The binder covers two strands of a YabP/YqfC family sporulation protein from Bacillota, one near each end of the target sequence, along with the residues that flank them.

The target, which may be one domain of the protein: MPRDVALGESIITLTGKREMMVENYKGIVEYDENKLKIKTKHGFVELEGNKFLITYLTDDEIKVTGHIQHIKLENLI

The starting design, a 73-residue minibinder: QDDWKEVELNALDKKLKVKVGDGNAEIILGDDDDDDFPDIIRIIISDDGSYVILIIQDKDGKEYEYIIRLKKQ

Computed backbone of the complex, before any changes:
């Protein structure tokens, strides 16, 4: 079975220096200009930086712009 | 001993730091005004959470894949 099909993996894509897409998330825990924390199937993804702005949001996709400095993947196991 | 490890991504001629330990991973991005910053960084969290795939595409279109296994100590 292909990895990215029907499995529900969470995918974080940084394009260039200032754009990030998060796919297949379960909820938003915290959001401000310095932090975006997202619940995933197994744990949390925390983005840290500045000037964060959610530009696109659907049931399972988040697009964020800003200055991204750290990505923390927490409690995955 | 600490389980955190730094991984230097030599193919980018740039240090992208990854710390791994205690069921966590942290990806530390360098100064974002550097012209050599990768065009695409993709992080795939496996379905069971036990590993993370880091896919990096540089400006020449070359793709590098790293598999980071998570463990608790």
């Amino acid at each position: 079975m292909p990895r990215d099909v029907a499995l529900g993996e969470s995918i974080i894509t940084l394009t260039g220096k200032r754009e990030m897409m998060v796919e297949n998330y379960k909820g938003i825990v915290e959001y401000d200009e310095n932090k975006l924390k997202i619940k995933t199937k197994h744990g949390f993804v925390e983005l840290e930086g500045n000037k964060f702005l959610i530009t696109y949001l659907t049931d399972d996709e988040i697009k964020v712009t800003g200055h991204i400095q750290h990505i923390k993947l927490e409690n995955l196991i | 001993q600490d389980d955190w490890k730094e991984v230097e991504l030599n193919a980018l001629d740039k240090k992208l730091k990854v710390k791994v330990g205690d069921g966590n991973a942290e990806i530390i991005l360098g100064d974002d005004d550097d012209d050599d910053f990768p065009d695409i960084i993709r992080i795939i969290i496996s379905d069971d959470g036990s590993y993370v795939i880091l896919i990096i595409q540089d400006k020449d279109g070359k793709e590098y894949e790293y598999i980071i296994r998570l463990k608790k100590q």

The binder's second strand pairs with the target backbone from Q69 to L73, and its third strand pairs with the target stretch from S10 to G16. All structures and binding outcomes here are computed, not measured. Each mutant is made from, and compared with, the reference, meaning the best design so far. Residues belong to the binder unless assigned to the target.

## Mutant 1

Are E to L at position 26, P to H at 38 and L to M at 70 predicted to strengthen or weaken binding? Neither; predicted binding stays about the same, and the start remains the reference. On the second strand, L26 rests against target K72 as glutamate does. In the loops, M70 keeps leucine's contacts with target L76 and I77, while H38 gives up only a glancing touch.

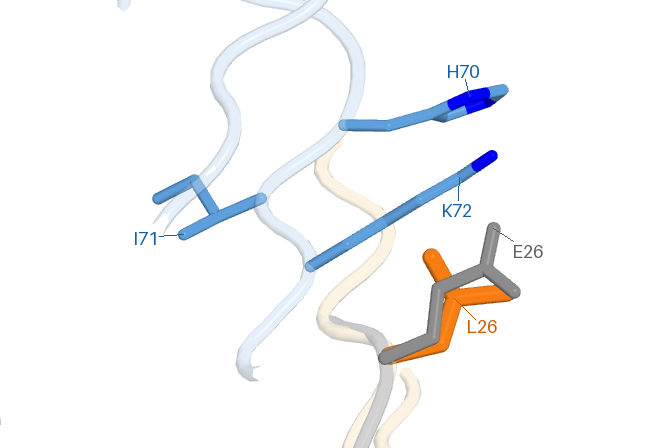
E to L at position 26, with the old side chain gray, the new one orange and target H70, I71 and K72 blue. The close-ups each come from a single predicted structure, whose polar contacts are dashed; the text counts only contacts that most of the models share.

## Mutant 2

Gain, loss or no change from I to F at position 27, D to Y at 47 and L to A at 70? Essentially no change is predicted. F27 adds contact with target I71 and L73. Loop residue Y47 trades a salt bridge to target K41 for contact with target L7 and G8, and A70 no longer reaches target I77. The gains and losses may cancel.

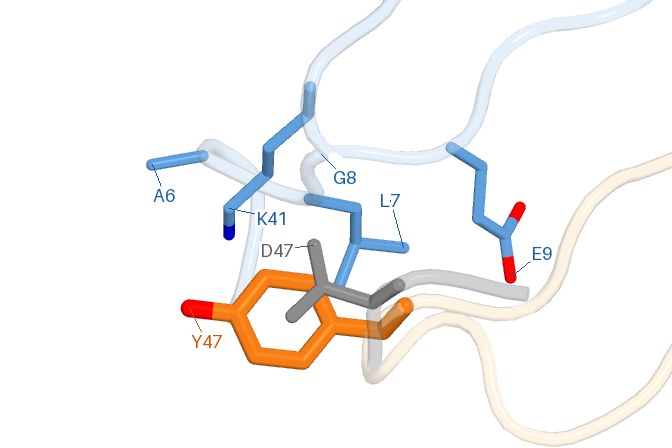
D to Y at position 47, with target L7, G8 and K41.

## Mutant 3

Do G to L at position 23, A to E at 25 and I to K at 40 make this a weaker binder? Yes, far weaker in the prediction. G23 and A25 form backbone hydrogen bonds with target L76 and L73, respectively, and neither replacement keeps any lasting contact. Position 40 stays peripheral. Bulk in a glycine loop, or a charge beside the target's leucines, plausibly lifts this end of the second strand away.

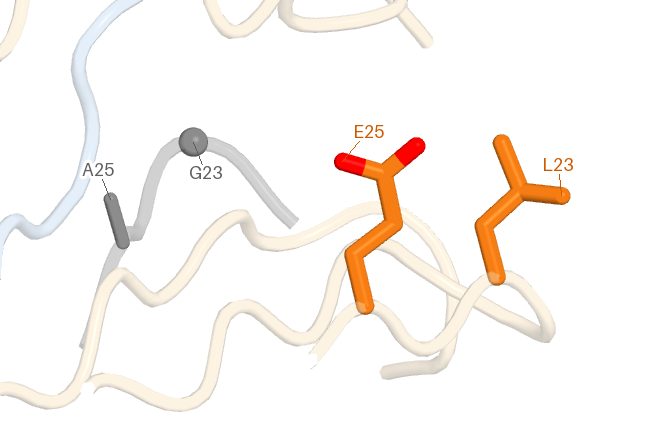
G to L at position 23 and A to E at 25, with the old binder laid onto the new pose.

## Mutant 4

Do E to F at position 26 and D to N at 39 cost us anything in binding? No, the mutant gains predicted binding and becomes the reference. Where glutamate lies against target K72, phenylalanine spans target H70 as well, and neighboring I27 settles onto target I71. N39 keeps the backbone bond to target G16. A flat ring can suit both a histidine and a lysine's hydrocarbon stem, though neither change is tested alone.

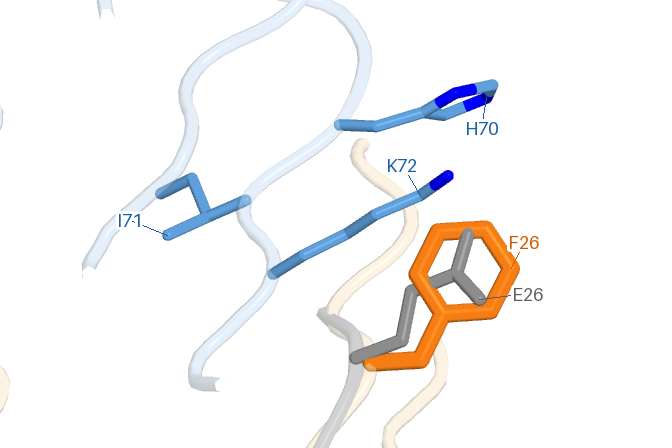
E to F at position 26, with target H70, I71 and K72.

## Mutant 5

Would you say that I to V at position 41 and V to I at 52 tend to improve or spoil binding? They seem to do neither in the prediction. On the third strand, V41 keeps the backbone bond to target L14 and leans on that residue. On the fourth, I52 meets target L73 as valine does. Both sites apparently accept either branched hydrophobic side chain.

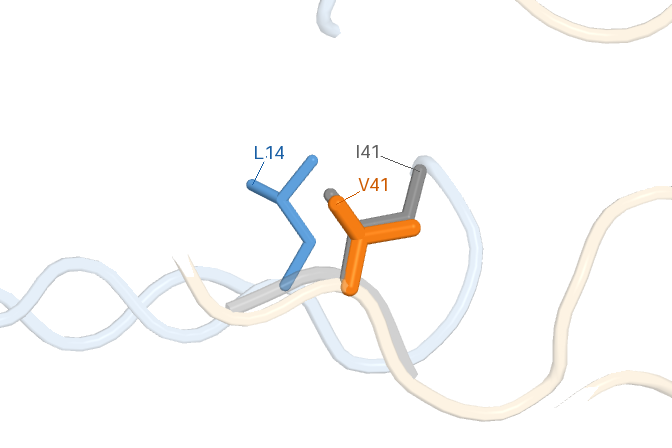
I to V at position 41, with target L14.

## Mutant 6

Think about N to H at position 24, F to N at 26 and L to K at 70. Worth it? Probably not; binding is predicted to fall. H24 loses asparagine's hydrogen bond to the backbone of target N75, and N26 only grazes the strand the ring covers. K70 shifts from target L76 to I77. A new salt bridge from D33 to target R18 apparently cannot compensate.

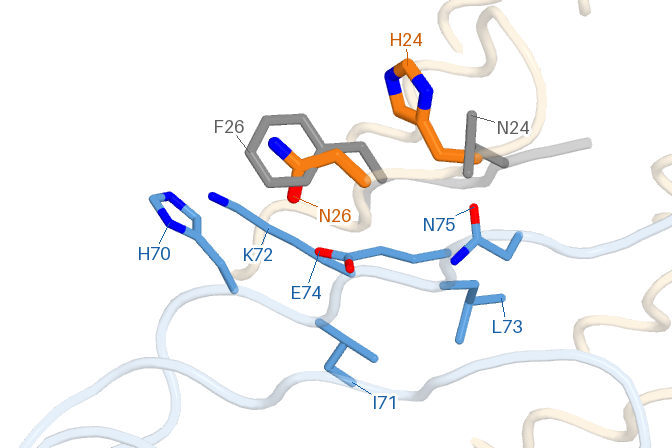
F to N at position 26 and N to H at 24, along target H70 to N75.

## Mutant 7

Should A to W at position 25, I to L at 27 and F to W at 37 strengthen or weaken binding? They are predicted to weaken it. W25 keeps alanine's contacts with target L73, and W37 even adds a hydrogen bond to target G16. But L27 loses both the backbone bond and the close fit to target I71, which I43 also releases. Loosening there may explain the decline.

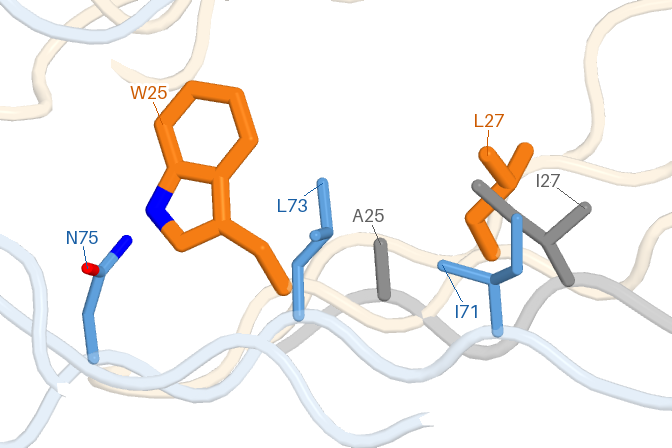
A to W at position 25 and I to L at 27, with target I71, L73 and N75.

## Mutant 8

Gain, loss or no change from L to I at position 29 and I to A at 40? A predicted loss. I29 retains leucine's contacts with target L14, I68 and Q69 and adds target I71, while position 40 remains marginal. R42 does lose its hydrogen bond to target T13, but the contacts at the changed positions do not explain the result.

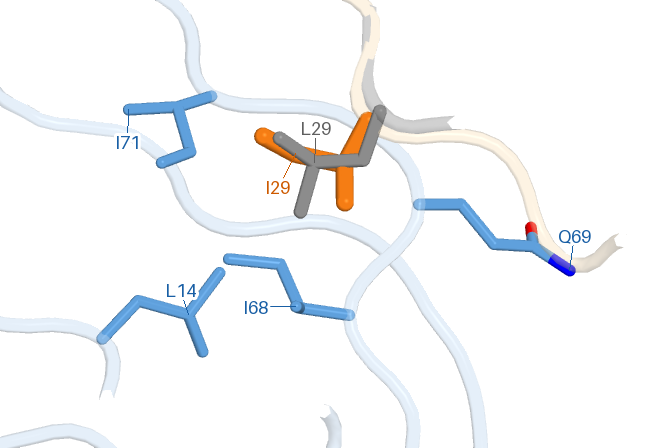
L to I at position 29, with target L14, I68, Q69 and I71.

## Mutant 9

Do N to S at position 39 and D to H at 48 make this a weaker binder? No, predicted binding is about unchanged. Position 39 bonds to target G16 through its backbone, which serine supplies too. Loop residue 48 only skims target H42, L76 and I77 either way. G23 loses a backbone bond to target N75, at no evident cost.

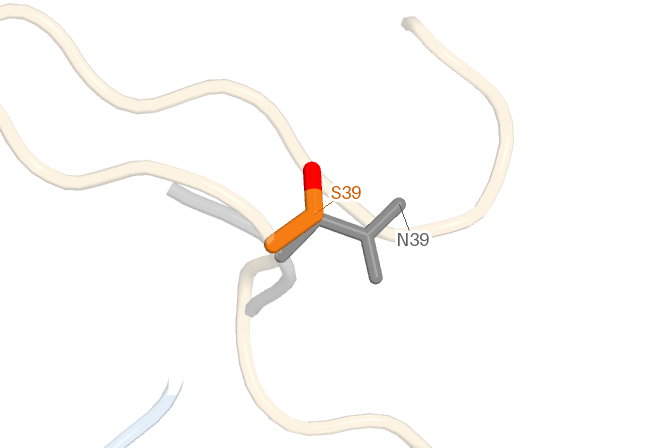
N to S at position 39.

## Mutant 10

Do A to V at position 25, D to G at 31 and D to P at 35 cost us anything? No, predicted binding improves, and this mutant becomes the reference. V25 keeps alanine's backbone bond and contact with target L73 while offering more nonpolar surface. Neither aspartate has a lasting target contact, but the G31 backbone now bonds to target K17. P35 stays out of contact and may stiffen the loop. Any of the three could contribute.

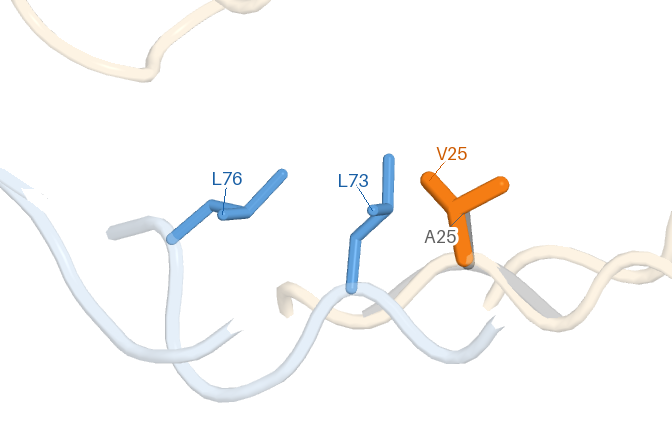
A to V at position 25, with target L73 and L76.

## Mutant 11

Could you tell me whether I to S at position 41 and D to S at 48 tend to improve or spoil binding? They tend to spoil it, by the prediction. S41 keeps the backbone bond to target L14 but loses isoleucine's side-chain contact, and nearby N39 loses its bond to target G16. Position 48 stays peripheral. Since valine is tolerated at 41, the target leucine probably favors a hydrophobic neighbor.

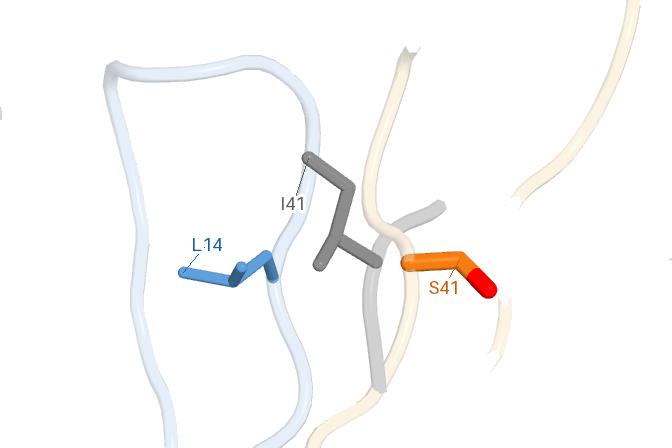
I to S at position 41, with target L14.

## Mutant 12

Suppose we take V to D at position 25, I to L at 40 and I to T at 43. Worth it? No; binding is predicted to fall sharply. The binder cannot be placed reliably on the target, so its new contacts are unknown. In the reference, V25 lies against target L73 and I43 against target I12 and I71, while I40 is marginal. A charge and a hydroxyl likely suit those nonpolar patches poorly.

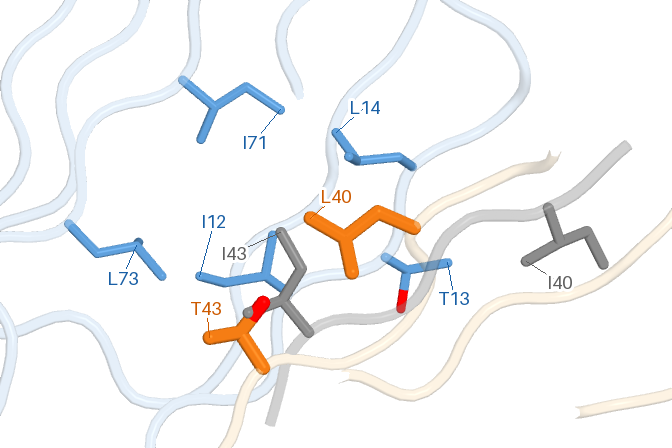
I to T at position 43 and I to L at 40, with target I12, T13, L14 and I71.

## Mutant 13

Are N to W at position 24 and I to S at 28 predicted to strengthen or weaken binding? To weaken it. W24 forfeits the hydrogen bond to the backbone of target N75 and merely brushes target L73 and E74. S28 replaces isoleucine's packing against target H70 with a hydrogen bond, and I27 slips off target I71. The new bond seems too little in exchange.

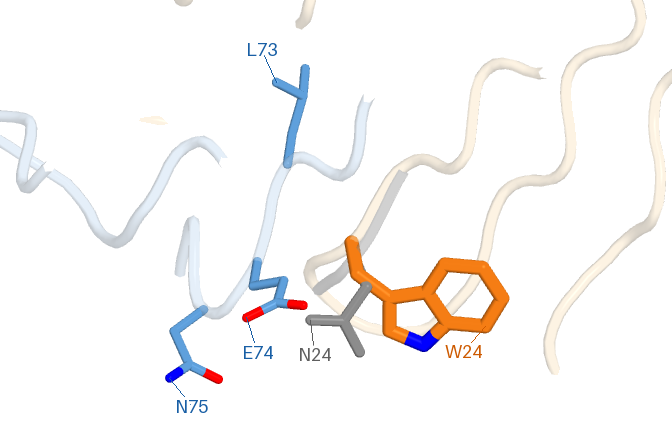
N to W at position 24, with target L73, E74 and N75.

## Mutant 14

Gain, loss or no change from V to T at position 25 and L to F at 29? A large predicted loss. T25 holds valine's contacts but brings a hydroxyl near target L73. F29 still meets target L14 and I68, yet loses target Q69, backbone bond included. N24, F26 and I27 also shed contacts, suggesting that the ring, the hydroxyl or both unsettle the second strand.

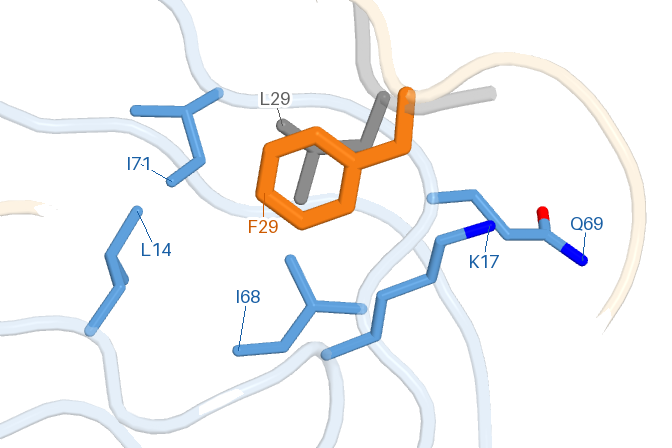
L to F at position 29, with target L14, I68 and Q69.

## Mutant 15

Do I to V at position 27, I to T at 45 and K to F at 72 make this a weaker binder? Yes, it is predicted to be weaker. V27 keeps only its backbone bond to target I71. T45 hydrogen-bonds to target S10 but abandons target L73 and L76, and F72 loses the binder lysine's hold on target I77. Strand pairing survives, so lost side-chain contact is the likely cause.

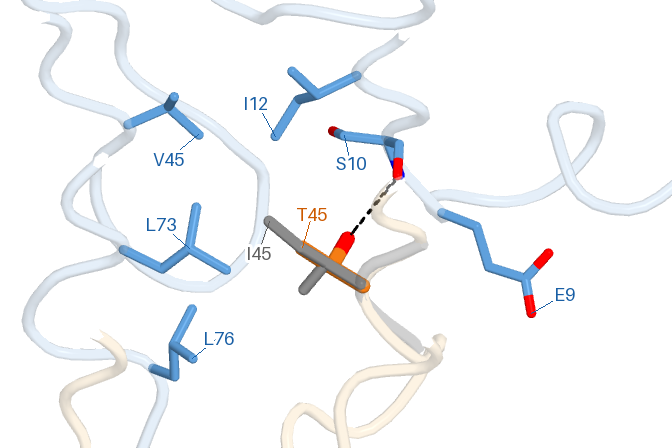
I to T at position 45, with target S10, L73 and L76.

## Mutant 16

Do V to A at position 25, I to V at 45 and D to I at 48 cost us anything? Yes, some predicted binding is lost. A25 still touches target L73, but the shorter V45 no longer reaches it, although it retains target L76. I48 stays on the fringe. Trimming two side chains around the same target leucine plausibly leaves it less well covered.

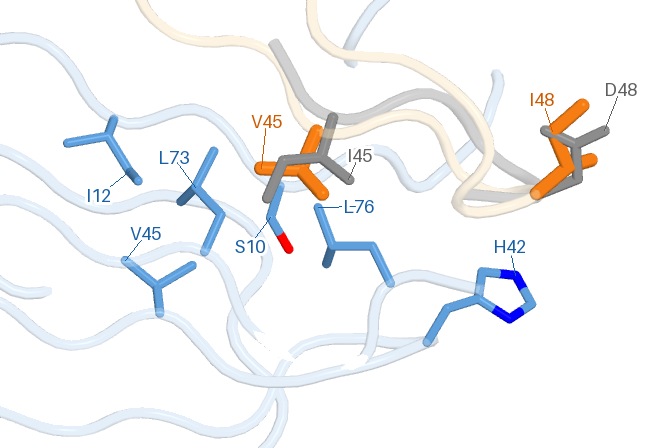
I to V at position 45 and D to I at 48, with target S10, H42, L73 and L76.

## Mutant 17

Would you expect F to Y at position 26, I to V at 40 and I to T at 44 to improve or spoil binding? They are predicted to spoil it. Y26 keeps target K72 but loses target H70, and T44 keeps target E9 but loses target I11. V40 remains marginal, while R42 drops its bond to target T13. Added polarity may loosen the fit along both strands.

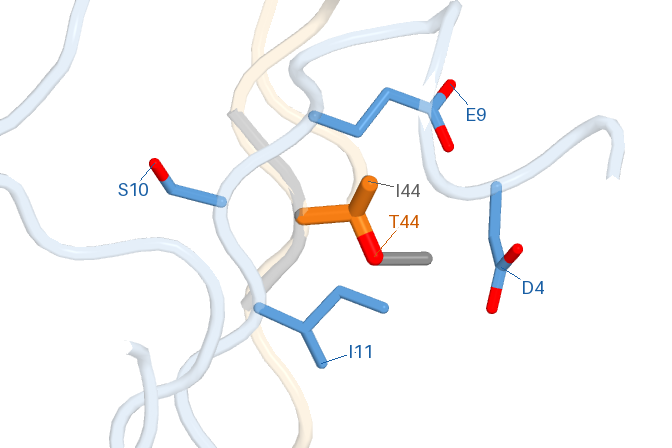
I to T at position 44, with target E9, S10 and I11.

## Mutant 18

Consider L to Y at position 29 and I to L at 44. Worth it? Probably not; binding is expected to drop. Y29 keeps the backbone bond to target Q69, but its side chain retains only target I68, giving up target L14 and Q69. L44 leaves target E9 and I11 for target L7. Shape seems to matter here, as well as hydrophobicity.

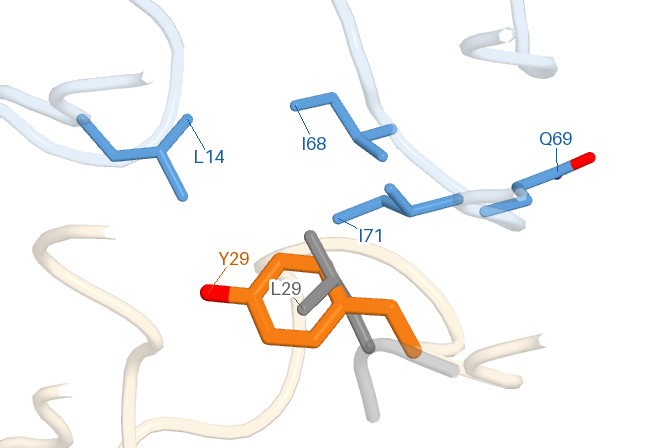
L to Y at position 29, with target L14, I68, Q69 and I71.

## Mutant 19

Should Q to D at position 1, F to P at 26 and D to N at 48 strengthen or weaken binding? They are predicted to weaken it. Positions 1 and 48 have little or no target contact either way. P26 surrenders the ring's fit against target H70 and K72, and proline, lacking a backbone NH, may distort the strand. A salt bridge appears between D32 and target K17 but seems insufficient.

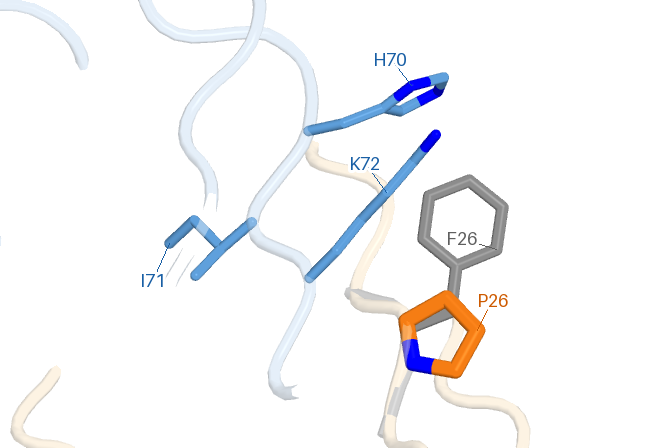
F to P at position 26, with target H70, I71 and K72.

## The best design and what the target favors

Mutant 10 is the best overall, with far better predicted binding than the start. It carries A to V at position 25, E to F at 26, D to G at 31, D to P at 35 and D to N at 39.

Its sequence: QDDWKEVELNALDKKLKVKVGDGNVFIILGGDDDPDFPNIIRIIISDDGSYVILIIQDKDGKEYEYIIRLKKQ

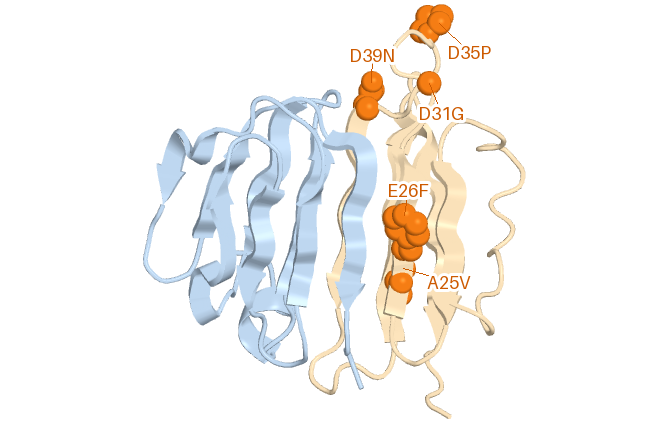
The final complex, with the target pale blue, the binder pale orange and side chains that differ from the start as orange spheres.

So what does this target want? The predictions favor backbone pairing with both target strands, supported by closely fitting hydrophobic side chains. Because the changes come in groups, the preferences at single positions are inferences.

Along the binder's second strand, they favor valine at 25 against target L73, phenylalanine at 26 across target H70 and K72, isoleucines at 27 and 28, and leucine at 29 against target L14 and I68. Along the third, they favor isoleucine or valine at 41 and isoleucines at 43, 44 and 45. Hydrogen bonds from G23, N24, G31 and R42 complete the favored arrangement, while positions 39, 52 and 70 allow some latitude.

The predictions argue against charge at 25, proline at 26, aromatic rings at 29, bulk at 23 or 24, and small polar side chains in place of the isoleucines that meet the target.